Engineer: This site poses a mixed chemical problem. Phenylalanine, proline and alanine offer a greasy surface, but threonines, acids and bases sit among and around them. A binder has to cover the grease without stranding the polar groups. The target is an HTH iclR-type domain-containing protein from an unclassified Candidatus Micrarchaeota, and domains of this type commonly bind DNA.

The target sequence is: MRCRHLFTTDELYSALQDPEHLRVLLYLREKNPRVPLNELAQLLNKNADETFQITAHLTEKGFIEPVNRGFNLNPRARNALNALLQ

The starting binder, a 94-residue minibinder, is: LRELYQEIFAMTKRVFRRLSSREAAVIYLKALMMPVDEGIRFLRREARRHGASPRLVRRLVRLLRELARLNAEEDAEEAAAAGEGGGRRRRAAQ

This is the structural model for those sequences.
């Protein structure tokens, strides 16, 4: 079964109100693909378990996705962030 | 390849249907960020803790092995490209 979700503008805005979610999304927007979990943990100054909770939330919402050895920003989320932040 | 990640996430939620969607997503990401054999052992341990169907666990394990095979092919292709491309490429994470 597939977990393809189209997030709404309101869902994206909600993520941007949480400073940790915002920080992850902006970091992934700037970085090239495949940002590892430990890099996100350092970014957030958190341990691995706390970082898994944050990345699981963002994955569940469809804003980020796992890839081999890291995370990418979902292309739709990248496009939405680009449009919002121009 | 994205479709396979999505299929694994969906199957993980089926295996761990007694857990919240967030808890299943955590298990999913943890398993993916381990070497595949460690991830499978982790998933089997979590499945036993939560009384998951052995049939569903076997299906999830098969999907993870397929993903590991595809990721290994990607790693080999990247290694070949890096050898051909020489000195301009840098790993950002290190």
């Amino acid at each position: 079964m597939r977990c393809r979700h189209l997030f709404t503008t309101d869902e994206l805005y909600s993520a941007l109100q949480d400073p940790e979610h915002l920080r992850v999304l902006l970091y992934l927007r700037e970085k090239n693909p495949r940002v590892p979990l430990n890099e996100l943990a350092q970014l957030l100054n958190k341990n691995a378990d706390e970082t898994f909770q944050i990345t699981a939330h963002l994955t569940e919402k469809g804003f980020i996705e796992p890839v081999n050895r890291g995370f990418n920003l979902n292309p739709r989320a990248r496009n939405a962030l680009n449009a919002l932040l121009q | 390849l994205r479709e396979l990640y999505q299929e694994i996430f969906a199957m993980t939620k089926r295996v761990f249907r007694r857990l919240s969607s967030r808890e299943a997503a955590v298990i999913y990401l943890k398993a993916l960020m381990m070497p595949v054999d460690e991830g499978i052992r982790f998933l089997r341990r979590e499945a036993r803790r939560h009384g998951a169907s052995p049939r569903l666990v076997r299906r999830l394990v098969r999907l993870l092995r397929e993903l590991a095979r595809l990721n290994a092919e990607e790693d080999a292709e990247e290694a070949a490209a890096a050898g051909e491309g020489g000195g301009r490429r840098r790993r950002a994470a290190q």

Analyst: Everything here is computed, not measured: the structures are modelled, and the outcomes reflect how favourably a model judges each interface. Whether any of these designs binds in reality is unknown. At the start, the binder's helix 2 lies across the target's Phe52, Ala56, Pro66 and Phe71, while helices 1 and 4 reach the edges. That design is the first reference.

Engineer: The first candidate carries F9E and E78H. The binder's Phe9, on helix 1, packs against the target's Glu60, and its Glu78, on helix 4, forms a salt bridge with the target's Arg34. Do these edits favour or disfavour binding?

Analyst: They are predicted to disfavour it, by a large margin, so the reference stays. The model finds no trustworthy placement for this binder, so no new contacts can be read. F9E probably hurts by setting one negative charge beside another, at Glu60, but the two edits are not separated.

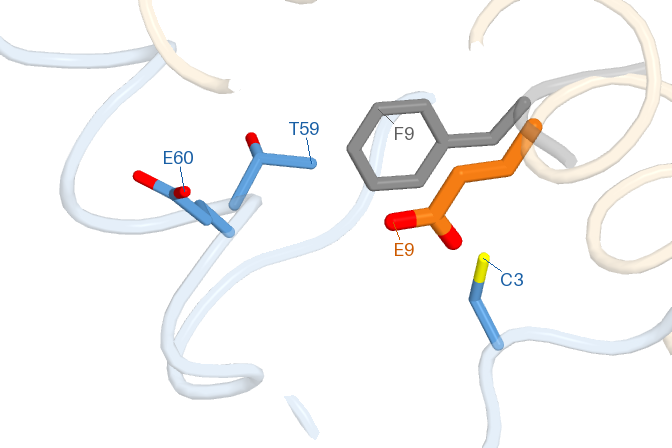
Close-up of F9E laid onto the earlier design's pose, with the old side chain gray, the new one orange, and the target's Cys3, Thr59 and Glu60 blue. Here and below, any dashes link polar atoms that lie close in one sampled model; a bond that most other predictions lack is treated as absent in the text.

Engineer: Next come Y5F and E74Y. Binder Tyr5 packs on the target's Pro66 and Val67, and its side chain hydrogen-bonds to the backbone of Asn68. Binder Glu74 pairs with the target's Arg34. Might this variant be expected to bind more poorly?

Analyst: Yes, much poorer binding is predicted, and the reference is unchanged. The pose is again too uncertain to give contacts. A plausible reason is lost polarity: phenylalanine has no hydroxyl for the Asn68 bond, and tyrosine has no charge for Arg34. Either edit could be responsible.

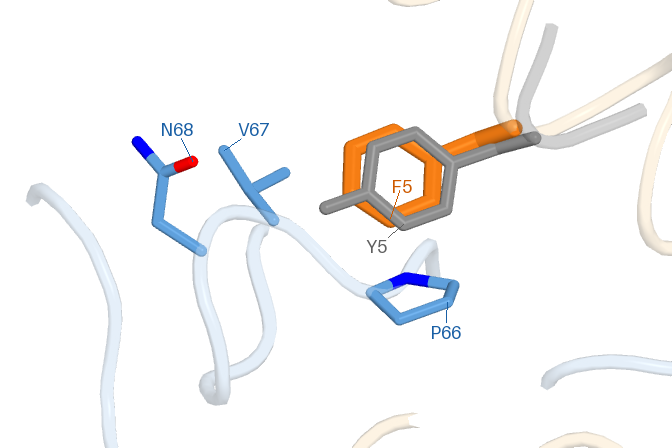
Close-up of Y5F, with the target's Pro66, Val67 and Asn68.

Engineer: Suppose M11E and L29N were present. Binder Met11 has no steady contact with the target. Leu29, in the middle of helix 2, packs on the target's Phe52, Thr55, Ala56, Pro66 and Phe71. Would this become a poorer binder?

Analyst: No, a better one, by prediction, and both edits carry forward into a new reference. Asn29 still packs on Phe52 and Phe71, adds Thr59, and hydrogen-bonds to Thr59 and to the backbone of Thr55. Glu11 still has no steady target contact. The likely gain is a polar side chain that satisfies polar neighbours, though the pair is only tested together.

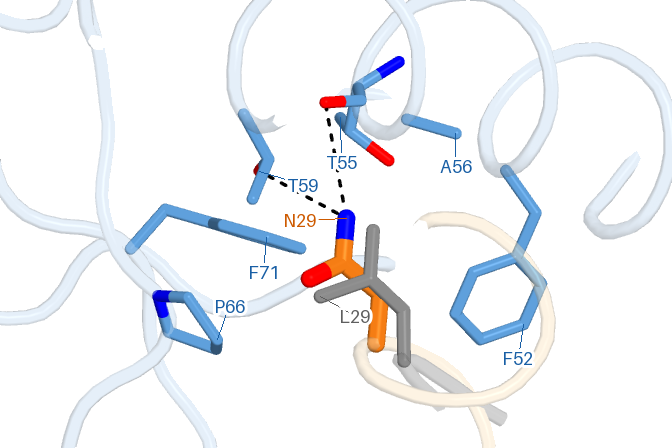
Close-up of L29N, with the target's Phe52, Thr55, Ala56, Thr59, Pro66 and Phe71.

Engineer: Now A25M alone. Binder Ala25, on helix 2, packs against the target's Ala56. Would this edit be a step backward?

Analyst: Yes, predicted binding worsens, and the reference stays. Met25 touches both Ala56 and Glu60. Nearby, binder Arg22 gives up a hydrogen bond to Gln53 but gains one to His57 and a salt bridge with Glu60. The contact list therefore looks richer, and does not explain the loss. Methionine's bulk may simply suit this spot poorly.

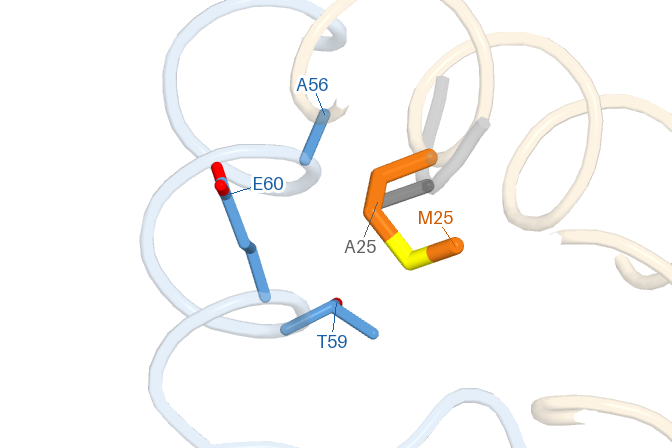
Close-up of A25M, with the target's Ala56, Thr59 and Glu60.

Engineer: The next edit is R22Y. In the reference, binder Arg22 hydrogen-bonds to the target's Gln53 and packs on Ala56 and His57. Is predicted binding worse or better with it?

Analyst: Neither; it is predicted to be about the same, so the reference is kept. Tyr22 retains the hydrogen bond to Gln53 and packs on Gln53, Ala56 and His57. Tyrosine is also large and able to hydrogen-bond, which probably lets it stand in for arginine.

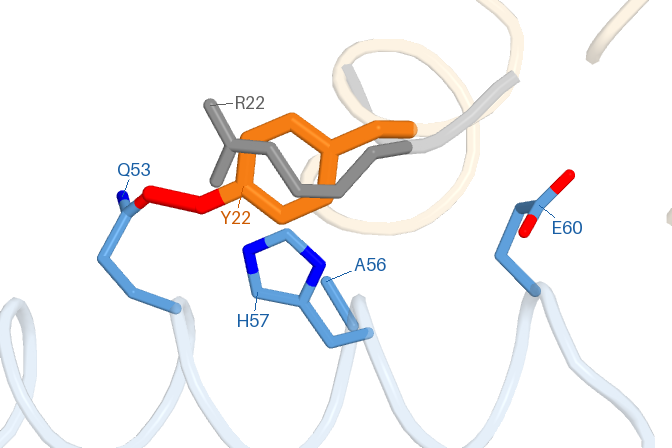
Close-up of R22Y, with the target's Gln53, Ala56, His57 and Glu60.

Engineer: Consider N71D. Binder Asn71, on helix 4, packs against the target's Asn68. Does the edit favour or disfavour binding?

Analyst: It is predicted to do neither, and the reference stands. Asp71 rests on Asn68 just as asparagine does. The two side chains are close in size, and the added negative charge meets no new partner in the model.

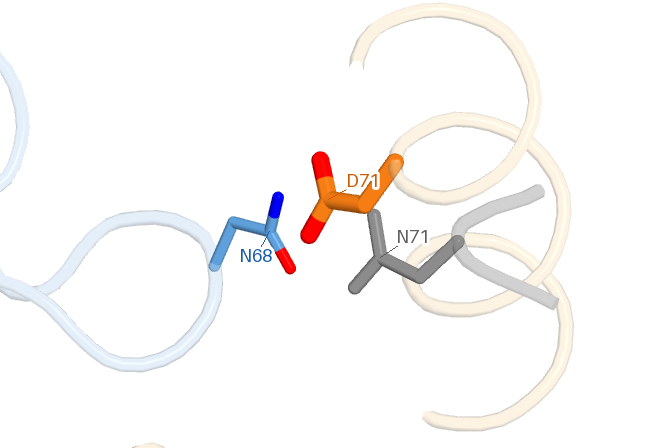
Close-up of N71D, with the target's Asn68.

Engineer: This candidate pairs Q6S with L32A. Binder Gln6 only grazes the target's Arg2 and Arg4, while binder Leu32, on helix 2, packs on the target's Pro66. Might the variant be expected to bind more poorly?

Analyst: Yes, poorer binding is predicted, and neither edit is kept. Ser6 has no steady target contact. Ala32 still meets Pro66, and its backbone bonds to that of Arg69. Binder Ala25 gains Thr59, but Tyr5 loses its bond to the Asn68 backbone. Alanine's small size probably leaves Pro66 less well covered, though Q6S may contribute.

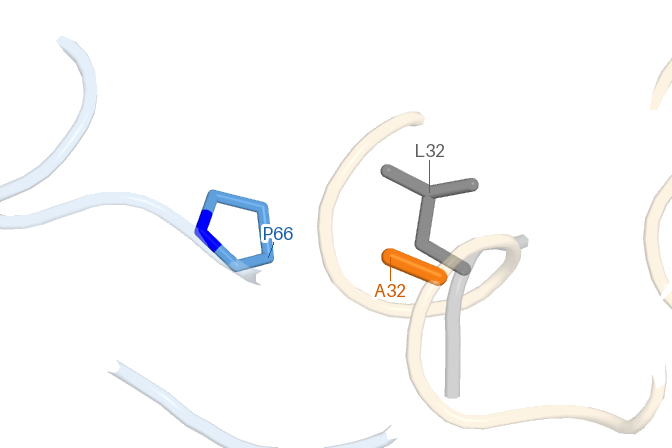
Close-up of L32A, with the target's Pro66.

Engineer: Suppose K30L and M33E were present. Binder Lys30 packs on the target's Phe52. Binder Met33, further along helix 2, packs on Phe52, Pro66, Arg69, Gly70 and Phe71. Would this binder become a poorer one?

Analyst: Yes, a far poorer one, according to the model, and the reference does not move. No dependable pose emerges, so the new contacts are unknown. M33E would place a charge among greasy residues, which is a likely problem, but K30L changes at the same time.

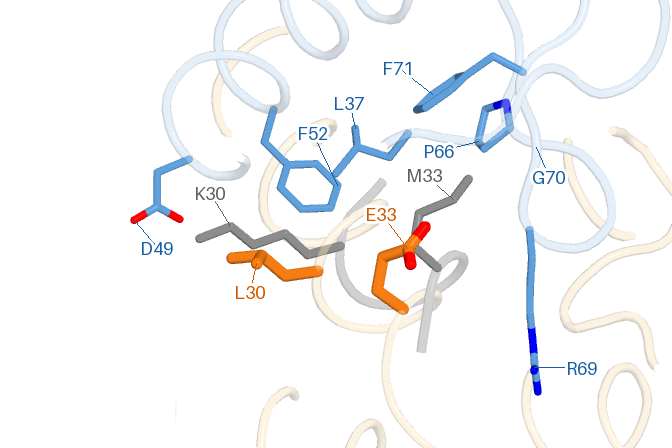
Close-up of M33E and K30L laid onto the earlier design's pose, with the target's Leu37, Asp49, Phe52, Pro66, Arg69, Gly70 and Phe71.

Engineer: Next are S21A and N29L. Binder Ser21, near the start of helix 2, packs on the target's Glu60. Asn29 packs on Phe52, Thr59 and Phe71, with hydrogen bonds to Thr59 and the Thr55 backbone. Would these edits be a step backward?

Analyst: Yes, a large one in predicted binding, so both are dropped. The model cannot place the binder with confidence. Both edits remove polar groups, and leucine cannot make asparagine's hydrogen bonds. Still, the starting design has leucine at 29 and a readable pose, so leucine alone may not explain the collapse.

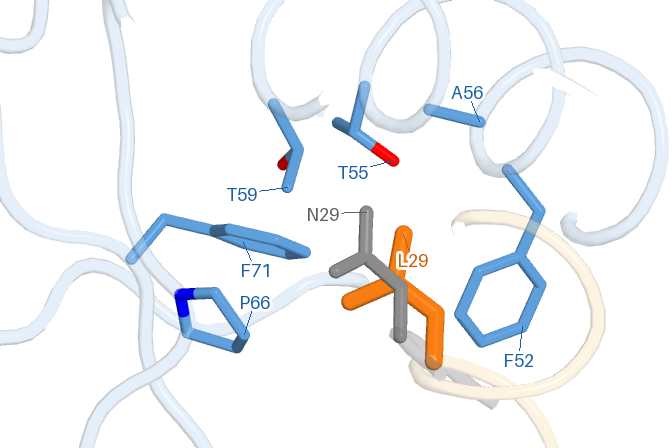
Close-up of N29L laid onto the earlier design's pose, with the target's Phe52, Thr55, Ala56, Thr59, Pro66 and Phe71.

Engineer: What about E74D? Binder Glu74, on helix 4, makes only marginal contact with the target's Asn68 in the reference. Is predicted binding worse or better?

Analyst: Neither; it is predicted to be essentially unchanged, and the reference remains. Asp74 has no steady target contact. The edit keeps the charge, shortens the side chain, and gives up very little.

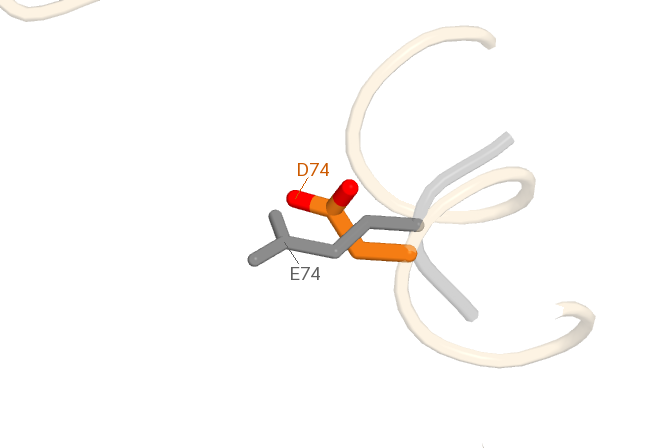
Close-up of E74D, with the old binder laid onto the new pose and no target residue close enough to be drawn.

Engineer: Here N29F comes alone. Binder Asn29 has the same contacts as before: packing on Phe52, Thr59 and Phe71, and hydrogen bonds to Thr59 and the Thr55 backbone. Does the edit favour or disfavour binding?

Analyst: It is predicted to disfavour binding strongly, and the reference holds. The pose is not reliable enough to list contacts. With no second edit, the loss belongs to phenylalanine at 29. It is bulkier than asparagine and cannot replace the side chain's hydrogen bonds, which is the probable reason.

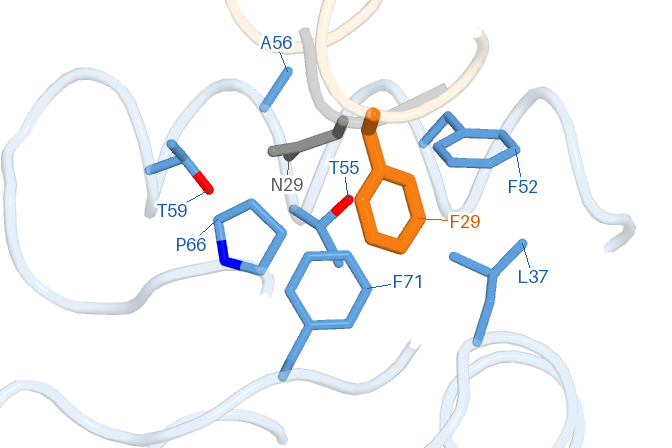
Close-up of N29F laid onto the earlier design's pose, with the target's Leu37, Phe52, Thr55, Ala56, Thr59, Pro66 and Phe71.

Engineer: V61L lies away from the interface. Binder Val61, on helix 4, has no steady contact with the target. Might the variant be expected to bind more poorly?

Analyst: No; it is predicted to bind better, and V61L joins M11E and L29N in the new reference. Leu61 does not touch the target steadily either, so the contacts do not explain the gain. An indirect effect within the binder is possible, but nothing here shows it.

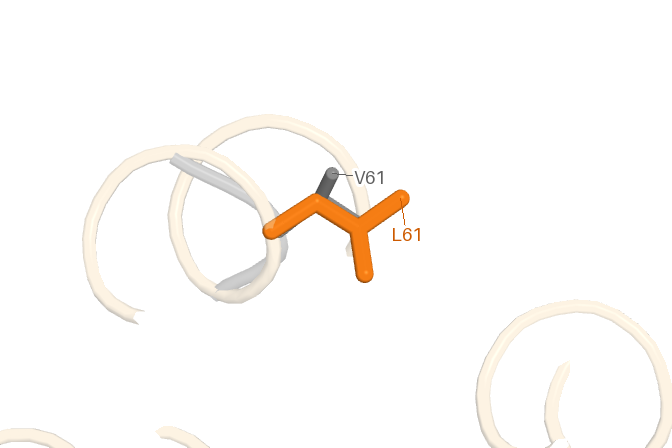
Close-up of V61L, with no target residue close enough to be drawn.

Engineer: Suppose Y5F and N29L were present together. In this reference, binder Tyr5 packs on the target's Val67 and bonds to the Asn68 backbone. Asn29 packs on Phe52 and Phe71 and hydrogen-bonds to Thr55, Thr59 and the Ala56 backbone. Would the binder become a poorer one?

Analyst: Yes, far poorer by prediction, and neither edit is adopted. Again there is no pose firm enough to read. Both new side chains are purely hydrophobic, so the hydrogen bonds at 5 and 29 cannot be remade, which probably matters. The split between them is unknown.

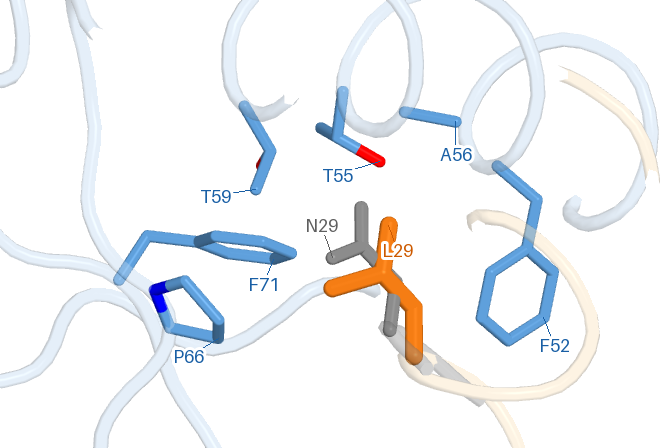
Close-up of N29L, with the target's Phe52, Thr55, Ala56, Thr59, Pro66 and Phe71.

Engineer: This candidate has R2Q and M33E. Binder Arg2, on helix 1, forms a salt bridge with the target's Glu65 and packs on Pro75. Met33 packs on Phe52, Pro66, Arg69, Gly70 and Phe71. Would these edits be a step backward?

Analyst: Yes, predicted binding falls sharply, and the reference stays. Here the new contacts are visible. Gln2 keeps a hydrogen bond to Glu65. Glu33 bonds to the backbones of Leu37 and Gly70 and packs on Leu37, Phe52 and Arg69, but loses Pro66 and Phe71. Trading greasy contact for a charge is the likely cost, with the lost charge at 2 perhaps adding to it.

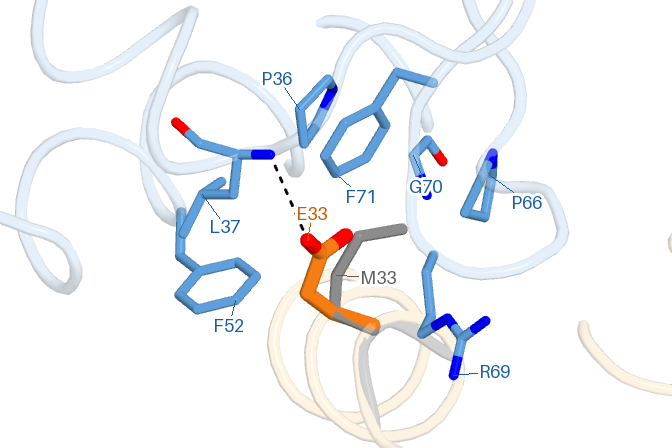
Close-up of M33E, with the target's Pro36, Leu37, Phe52, Pro66, Arg69, Gly70 and Phe71.

Engineer: Now N29M with K30W. Binder Asn29 has the packing and hydrogen bonds just described for this reference. Binder Lys30 forms a salt bridge with the target's Asp49 and packs on Phe52. Is predicted binding worse or better?

Analyst: Worse, and by a wide margin in the model, so the reference is retained. The binder's placement is unresolved, leaving no contacts to compare. Methionine cannot replace asparagine's hydrogen bonds, and tryptophan has no positive charge for Asp49. Either loss could matter.

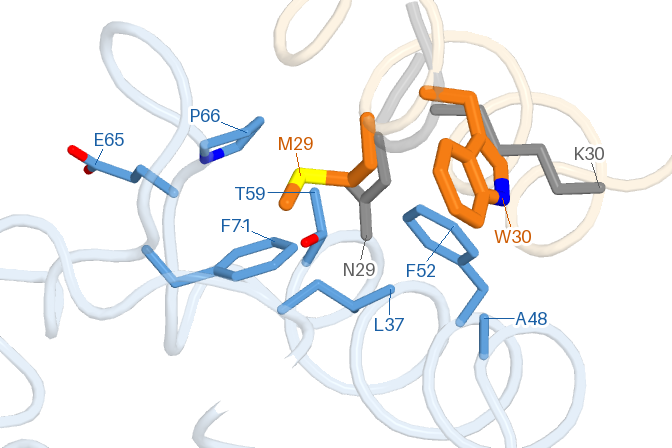
Close-up of N29M and K30W laid onto the earlier design's pose, with the target's Leu37, Ala48, Phe52, Thr59, Glu65, Pro66 and Phe71.

Engineer: The next pair is A25T and L32Q. Binder Ala25 packs on the target's Ala56. Leu32 packs on Pro66, and its backbone bonds to that of Arg69. Do these edits favour or disfavour binding?

Analyst: They are predicted to favour it, and both enter the reference. Thr25 packs on Ala56, Thr59 and Glu60. Gln32 keeps Pro66 and the backbone bond. Arg22 gains a backbone hydrogen bond to Glu60, and Asn29 packs on Thr59 but loses its bond to Thr55. Arg2 loses Pro75, and Tyr28 loses Thr59. Modest, polar side chains probably suit this mixed surface, though the edits' shares are unknown.

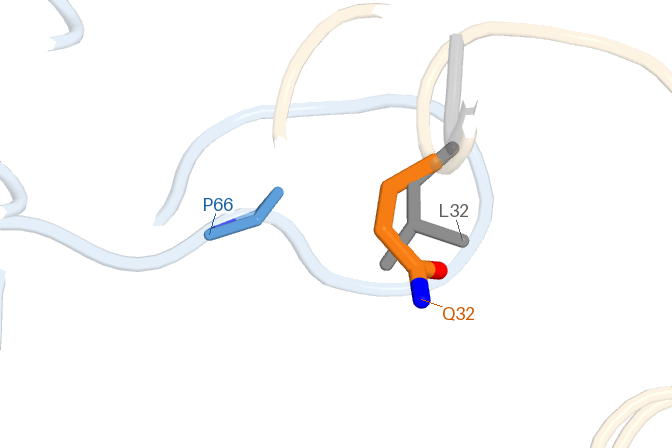
Close-up of L32Q, with the target's Pro66.

Engineer: Which design stands as the overall best, and what separates it from the start?

Analyst: The current reference does, with M11E, L29N, V61L, A25T and L32Q. Its predicted binding is far better than the starting design's, and its modelled interface is confident.

The final sequence is: LRELYQEIFAETKRVFRRLSSREATVIYNKAQMMPVDEGIRFLRREARRHGASPRLVRRLLRLLRELARLNAEEDAEEAAAAGEGGGRRRRAAQ

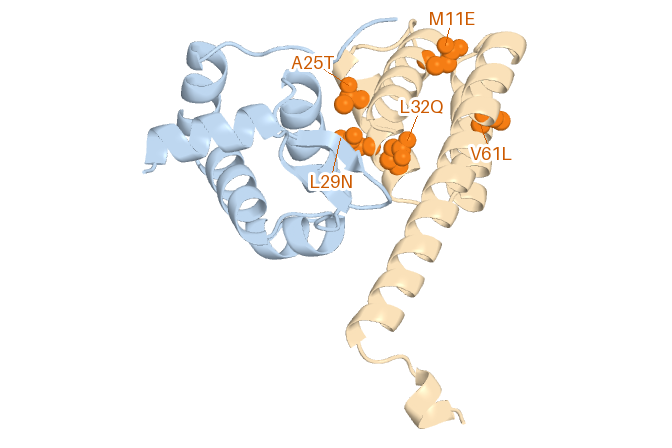
The whole final complex, with the target pale blue, the binder pale orange, and the side chains that differ from the start shown as orange spheres.

Engineer: What does this target want from a binder?

Analyst: The predictions favour a helix 2 that mixes grease with well-placed polarity. Position 29 is the clearest case. Asparagine packs on Phe52 and Phe71 while hydrogen-bonding to Thr59; phenylalanine fails there on its own, and leucine and methionine appear only in failing pairs once asparagine is in place. Position 33 wants a hydrophobic side chain such as methionine, since both candidates with glutamate there do badly, each alongside another edit.

Position 25 favours something small. Threonine arrives in a successful pair, while methionine alone does worse. At 32, glutamine does well and alanine poorly, both in pairs, so enough length to cover Pro66 seems useful. Position 22 accepts arginine or tyrosine, which can both pack and hydrogen-bond.

At the edges, charge should complement charge: a positive side chain at 30 for Asp49 and at 2 for Glu65. Tyrosine at 5 and phenylalanine at 9 are sensible to keep, though their replacements are never tested alone. Positions 71 and 74 tolerate the small changes N71D and E74D. What to avoid is a negative charge in the greasy centre or near Glu60, and bulk or pure grease where asparagine 29 meets the threonines. The V61L gain is a reminder that contacts do not explain everything.